The starting design is a 122-residue nanobody modelled against a largely helical site on a glycosyltransferase subfamily 4-like N-terminal domain-containing protein from a Gammaproteobacteria bacterium.

Target: MKIGQIFLDLSASSSDERFIELVAALAEQGVEQHVLVAGARLARRLADIPKVWVGPVVLTPVMAYCLMPDVDLVHVHEIRSGQAGLLLTLTRSIPFVITASRDQARQRNPISRSVFRRAARTIASNGSTPSAALAEKHRRIYAETVTAWRRGLR

Starting nanobody: QVQLVESGGGLVQAGGSLRLSCAASGRTFSRYTFGWFRQAPGKERDIVAAIGYRDGGTYYADSVKGRFTISRDNAKNTVYLQMNSLKPEDTAVYYCNAVYLSEESGILLNSWGQGTQVTVSS

Predicted structure:
Amino acid sequence: MKIGQIFLDLSASSSDERFIELVAALAEQGVEQHVLVAGARLARRLADIPKVWVGPVVLTPVMAYCLMPDVDLVHVHEIRSGQAGLLLTLTRSIPFVITASRDQARQRNPISRSVFRRAARTIASNGSTPSAALAEKHRRIYAETVTAWRRGLR
Amino acid sequence: QVQLVESGGGLVQAGGSLRLSCAASGRTFSRYTFGWFRQAPGKERDIVAAIGYRDGGTYYADSVKGRFTISRDNAKNTVYLQMNSLKPEDTAVYYCNAVYLSEESGILLNSWGQGTQVTVSS
């Protein structure tokens, strides 16, 4: 199973660390990942992880959409990258899941509403460091989502 | 929104070349991201190539990398797909796609052309 990861956040280094830990833990569980990020330092750190392909640095959701290879599912890590998820679903029939805080899920602007309506699953962010158990939970969500999508269940 | 018209399809022998054109009408051509997709009978529509609007970033499916080249001419409002070393497996209807996404306003426009048939015989 191939998972696309899109992380366009350029803010705090703690967000980068949590993302790296999730990607690494998923890779240890045998998940093949194609990763597109906006941070050049983040991209370099991810490149050392086995079973992880790191694409060119991308600064916009449209570029992330253009550069995402064929994958079974995309995991987007904020509303901005959720726009890439929308494009991938609408044009290439690739489902997406989104990690969002409660505040992000409550936003009412047109992009947020479209993203959350079209996401196959929403994963609550809780700010804690990902663990092997949390990575296993993500892997289960990915597998369930791909299975339901292929059956036409959305 | 933009209207898209593909042309340049046809019948060609294996090893041959074709150039597909996608003429776009409407405003803001330079702000659109364009893609070429193809659909063989009984199969899903697959991405072939895409070209961004700012950095000129390009994407190619592995099956066409090195053989196909996507390009755009903003002066002529046209997107091209140069297809070389054609194989029977490249036989499909080829569709032009245009996507516009304004991060400032949240406007999303997604347009498809009517498609042009490409048939590669052995």

All structures and binding outcomes here are computed, not measured. Numbering is sequential along each chain rather than by an antibody scheme, and residues are the nanobody's unless marked as the target's.

In CDR3, V99 and L108 rest on target L87, L101 meets target V62 and Q83, and E103 forms a salt bridge with target R80. T33 in CDR1 touches target V62, while A50 and Y59 in CDR2 lie against target C66. Framework residues F37, I47 and W112 together cover target T91 and R92. Each mutant is compared with the parent sequence, meaning the best design so far.

Q: G52 in CDR2 has no stable contact, L101 meets target V62 and Q83, and G106 in CDR3 grazes target I111. Is G52W/L101A/G106N a gain, a loss or neutral for binding?

A: A predicted loss. The mutant has no reliable pose. Shortening L101 may remove useful packing, but the mutations cannot be judged separately.

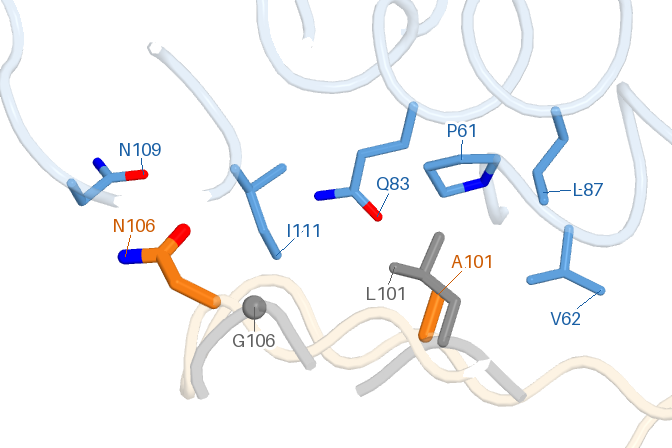
L101A and G106N near target V62, Q83 and I111, with old side chains gray, new ones orange and target residues blue. Throughout, dashed lines are the polar contacts of just the one model drawn; only those that persist from model to model count as bonds in the text.

Q: Y59 lies against target C66, L67 and P69, and L101 against target V62 and Q83. Does Y59E/L101F raise affinity?

A: No, predicted affinity falls, and the pose is uncertain. A charge may be unwelcome on this nonpolar patch, or phenylalanine may fit leucine's space poorly.

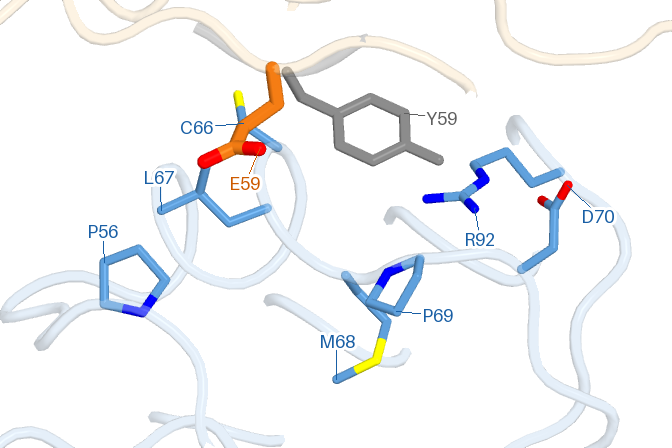
Y59E, overlaid on the parent's pose, near target C66, L67 and P69.

Q: In CDR3, S105 has no stable contact and N110 brushes target L90 and T91. True or false: S105T/N110A would impair recognition?

A: False; recognition is predicted to improve, and both mutations are kept. T105 grazes target P110 and I111, and A110 grazes target L87 and T91. Elsewhere, I47, Y59 and N97 pick up target L67, M63 and Y65 respectively, while F37 leaves target R92. A smaller, nonpolar residue at 110 may let the interface settle, though neither mutation is tested alone.

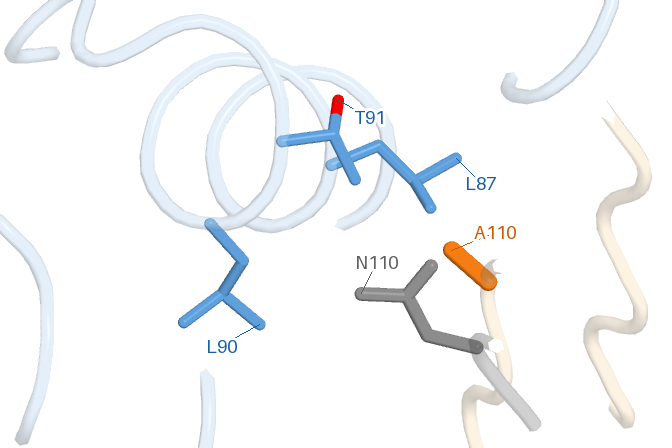
N110A beside target L87, L90 and T91.

Q: Y59 now touches target P56, M63 and L67, V99 touches target V62, Y65 and L87, and E103 pairs with target R80. How does Y59N/V99I/E103F bind compared with the parent sequence?

A: It is predicted to bind far more weakly. No dependable pose emerges. Phenylalanine cannot form the salt bridge, which may compound the removal of the tyrosine ring.

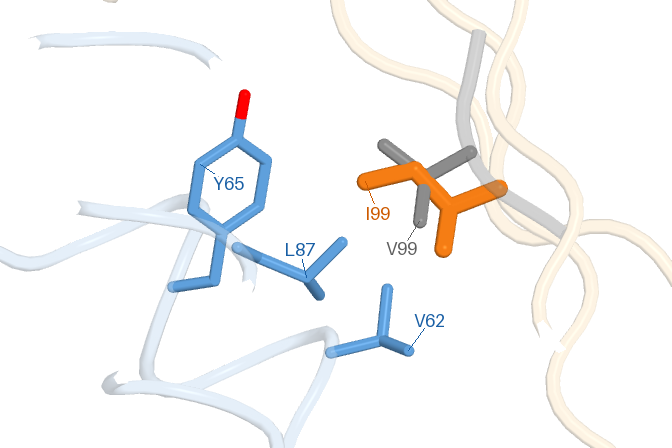
V99I among target V62, Y65 and L87.

Q: Y53 in CDR2 makes no lasting contact with the target. Would you label Y53S a gain, a loss or neutral?

A: A predicted gain, and it is carried forward. Serine makes no lasting contact either, and Y59 loses target M63, so the contacts do not explain the result.

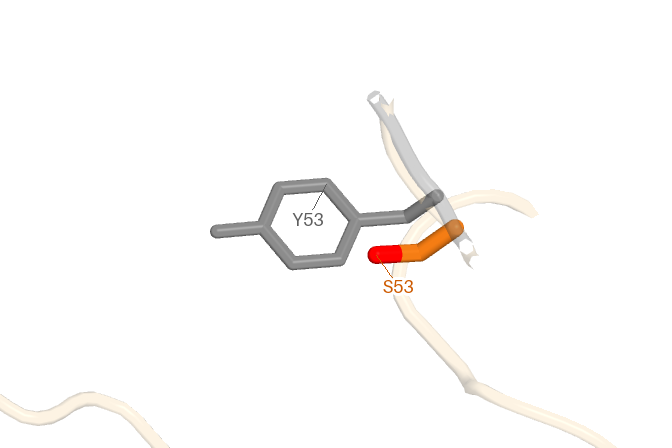
Y53S, with no target residue near enough to draw.

Q: G52 has no side chain and no regular partner on the target. Is G52F a gain-of-affinity mutation?

A: Yes, computed affinity improves, and F52 joins the parent sequence. Its ring lies against target V62, M63 and C66, although V99 loses target V62. The ring probably buries a hydrophobic patch that glycine leaves open.

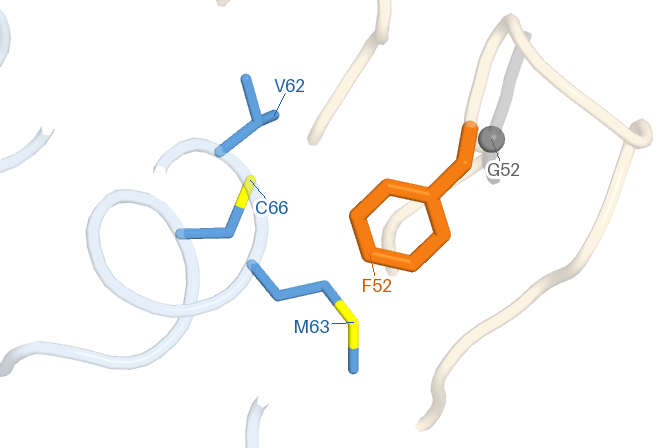
G52F beside target V62, M63 and C66.

Q: L108 rests on target L86 and L87. Is it true that L108R would impair recognition?

A: True, and the predicted damage is large. Arginine finds no stable contact, and E103 loses its salt bridge to target R80. E103, I107 and L109 instead gain contacts with target I111, L86 and L90 respectively. Placing a charge against two leucines probably forces the loop to rearrange.

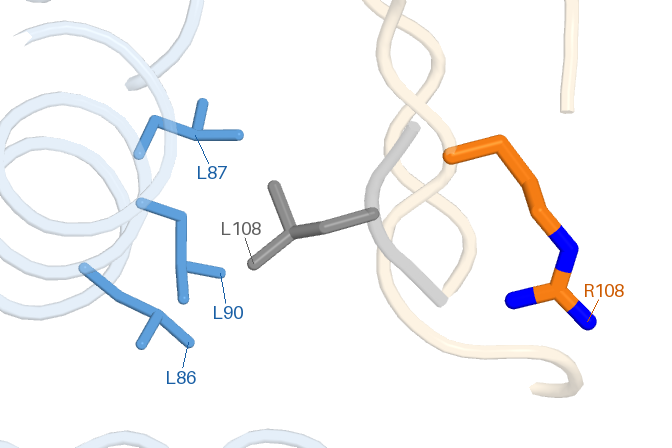
L108R near target L86, L87 and L90.

Q: F52 covers target V62, M63 and C66. How does F52I bind relative to the parent sequence?

A: More weakly, by prediction. Isoleucine only skims target M63 and C66, although W112 gains packing against target T91. Hydrophobicity alone seems insufficient without the ring's reach.

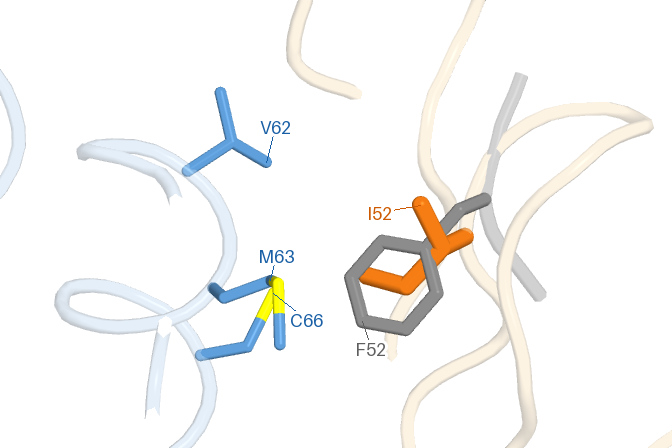
F52I beside target V62, M63 and C66.

Q: T105 lightly touches target I111. Is T105V a gain, a loss or neutral?

A: A computed loss. Valine holds no stable contact, while E103 gains one with target Q83. The two side chains are similar in shape, so threonine's hydroxyl may better suit this peripheral position.

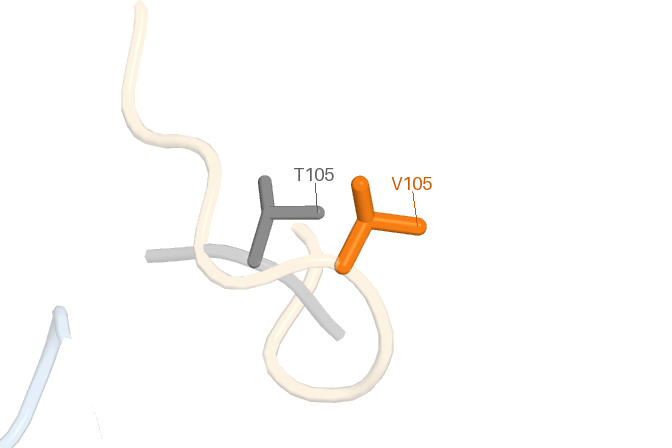
T105V, with no target residue close enough to show.

Q: N97 in CDR3 hydrogen-bonds to target Y65. Does N97F increase affinity?

A: No, it reduces predicted affinity. Phenylalanine reaches target C66 but gives up the hydrogen bond, and W112 loses its own to the backbone of target T91. The new packing apparently cannot repay these polar losses.

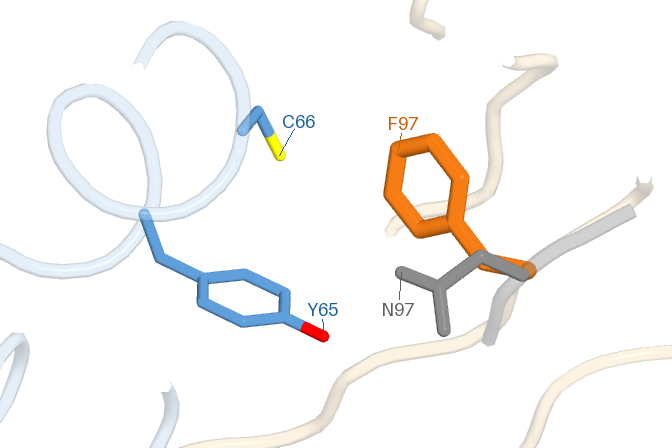
N97F beside target Y65 and C66.

Q: Y59 leans on target L67. True or false: Y59N alone would impair recognition?

A: True, modelled recognition suffers. Asparagine still meets target L67, and L108 adds target L90, so the contacts offer no clear explanation. Tyrosine may simply cover more nonpolar surface.

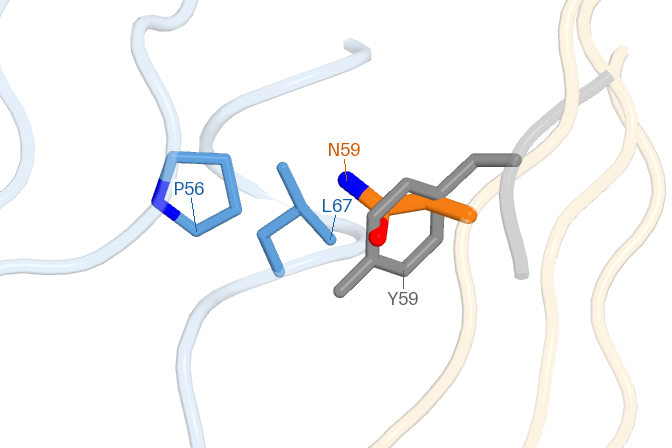
Y59N near target P56 and L67.

Q: L101 contacts target P61, V62 and Q83, and L108 contacts target L86 and L87. How does L101S/L108A compare with the parent sequence?

A: It is expected to bind more weakly. S101 and the S102 backbone hydrogen-bond to target Q83, A108 keeps both leucine partners, and V99 regains target V62. The smaller side chains probably bury less hydrophobic surface, though their shares of the loss are unknown.

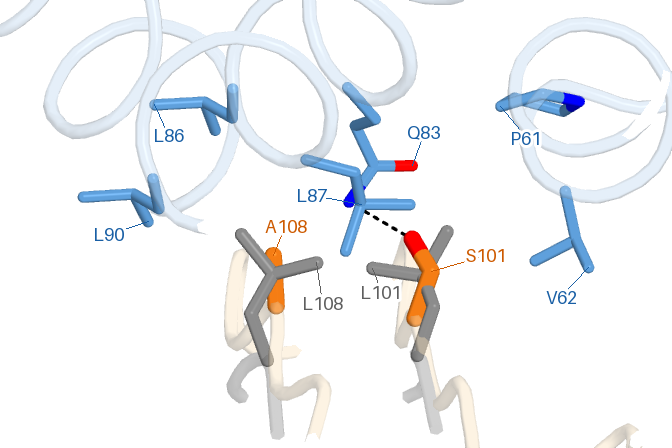
L101S and L108A with target P61, V62, Q83, L86 and L87.

Q: R54 and G56 in CDR2 lack stable contacts, while L108 sits on target L86 and L87. Is R54G/G56L/L108I a gain, a loss or neutral?

A: A predicted gain, and all three are kept. G54 remains without a partner, L56 brushes target L59, T60 and M63, and I108 retains both leucines. The wider CDR2 footprint or isoleucine's shape may help, but no single mutation can take the credit.

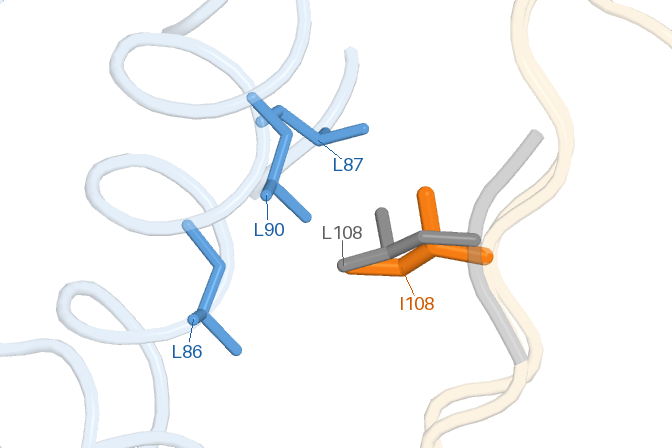
L108I beside target L86, L87 and L90.

Q: N97 hydrogen-bonds to target Y65, I108 meets target L86 and L87, and A110 rests on target T91. Does N97E/I108L/A110I improve affinity?

A: No, computed affinity drops. E97 keeps the hydrogen bond, L108 loses target L86, and I110 adds target L87. W112 loses both its bond to target T91 and its packing against target R92, perhaps displaced by the extra bulk at 110.

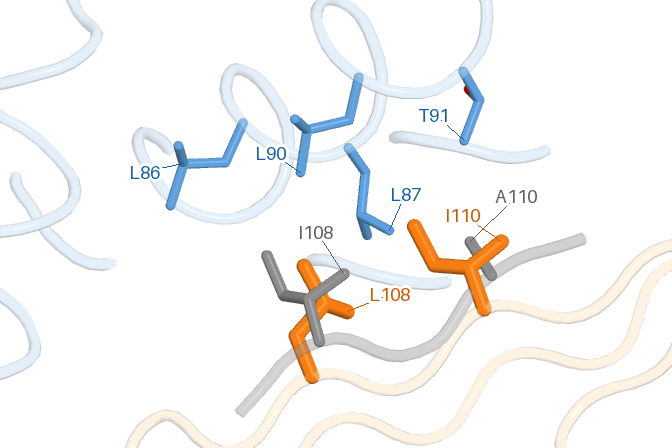
I108L and A110I near target L86, L87, L90 and T91.

Q: In CDR3, E104 grazes target I111 and L109 has no regular partner. Is it true that E104G/L109A would impair recognition?

A: Not true; predicted recognition holds about steady, and the parent sequence stays. G104 still grazes target I111 and A109 has no partner, suggesting that neither side chain contributes much.

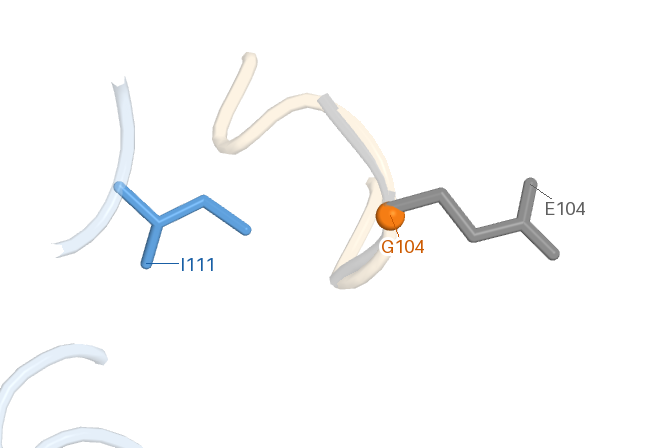
E104G, from the double mutant, near target I111.

Q: With E104 only brushing target I111, how does E104G alone bind compared with the parent sequence?

A: About equally in the prediction, so it is not kept. The light contact persists, and the charge appears dispensable.

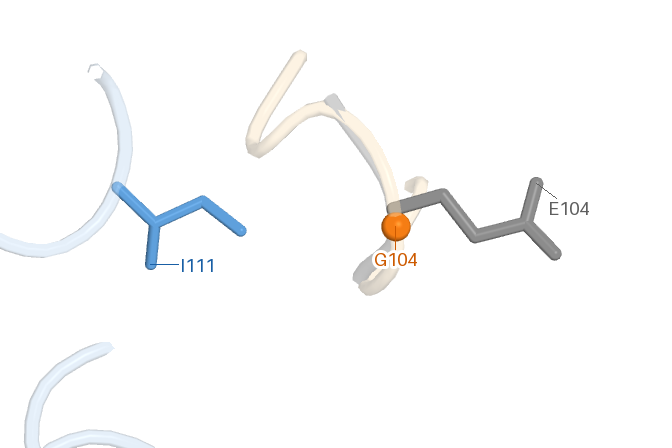
E104G beside target I111.

Q: Starting from the same light contact between E104 and target I111, is E104A a gain, a loss or neutral?

A: Neutral as computed, leaving the parent sequence unchanged. Alanine also skims target I111, which suggests a tolerant position at the interface's edge.

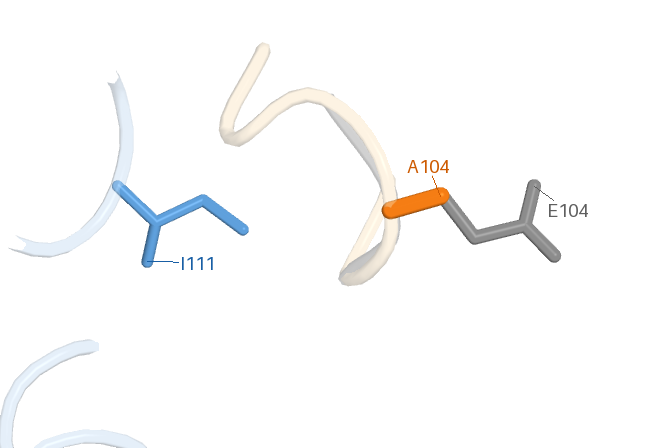
E104A beside target I111.

The best design overall carries G52F/Y53S/R54G/G56L/S105T/L108I/N110A and is predicted to bind far better than the start, with a confidently modelled interface.

Final nanobody: QVQLVESGGGLVQAGGSLRLSCAASGRTFSRYTFGWFRQAPGKERDIVAAIFSGDLGTYYADSVKGRFTISRDNAKNTVYLQMNSLKPEDTAVYYCNAVYLSEETGIILASWGQGTQVTVSS

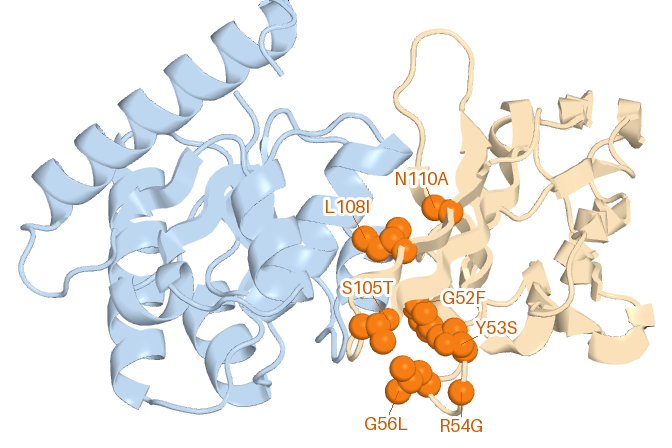
The final complex, with the target pale blue, the nanobody pale orange and side chains that differ from the start as orange spheres.

For this target, the predictions favor broad hydrophobic coverage. In CDR2, that means phenylalanine at 52 over target M63 and C66, and tyrosine at 59 on target L67. In CDR3, it means aliphatic side chains: V99 on target Y65 and L87, L101 on target P61 and V62, I108 on target L86 and L87, and a small A110 against target T91. Polar links complete the interface, joining E103 to target R80, N97 to target Y65, W112 to the backbone of target T91, and framework E44 to target K2.

Position 104 tolerates glycine or alanine. The predictions disfavor isoleucine at 52, asparagine at 59, phenylalanine at 97, valine at 105, shrinking 101 and 108 together, and especially arginine at 108, where the target presents leucines.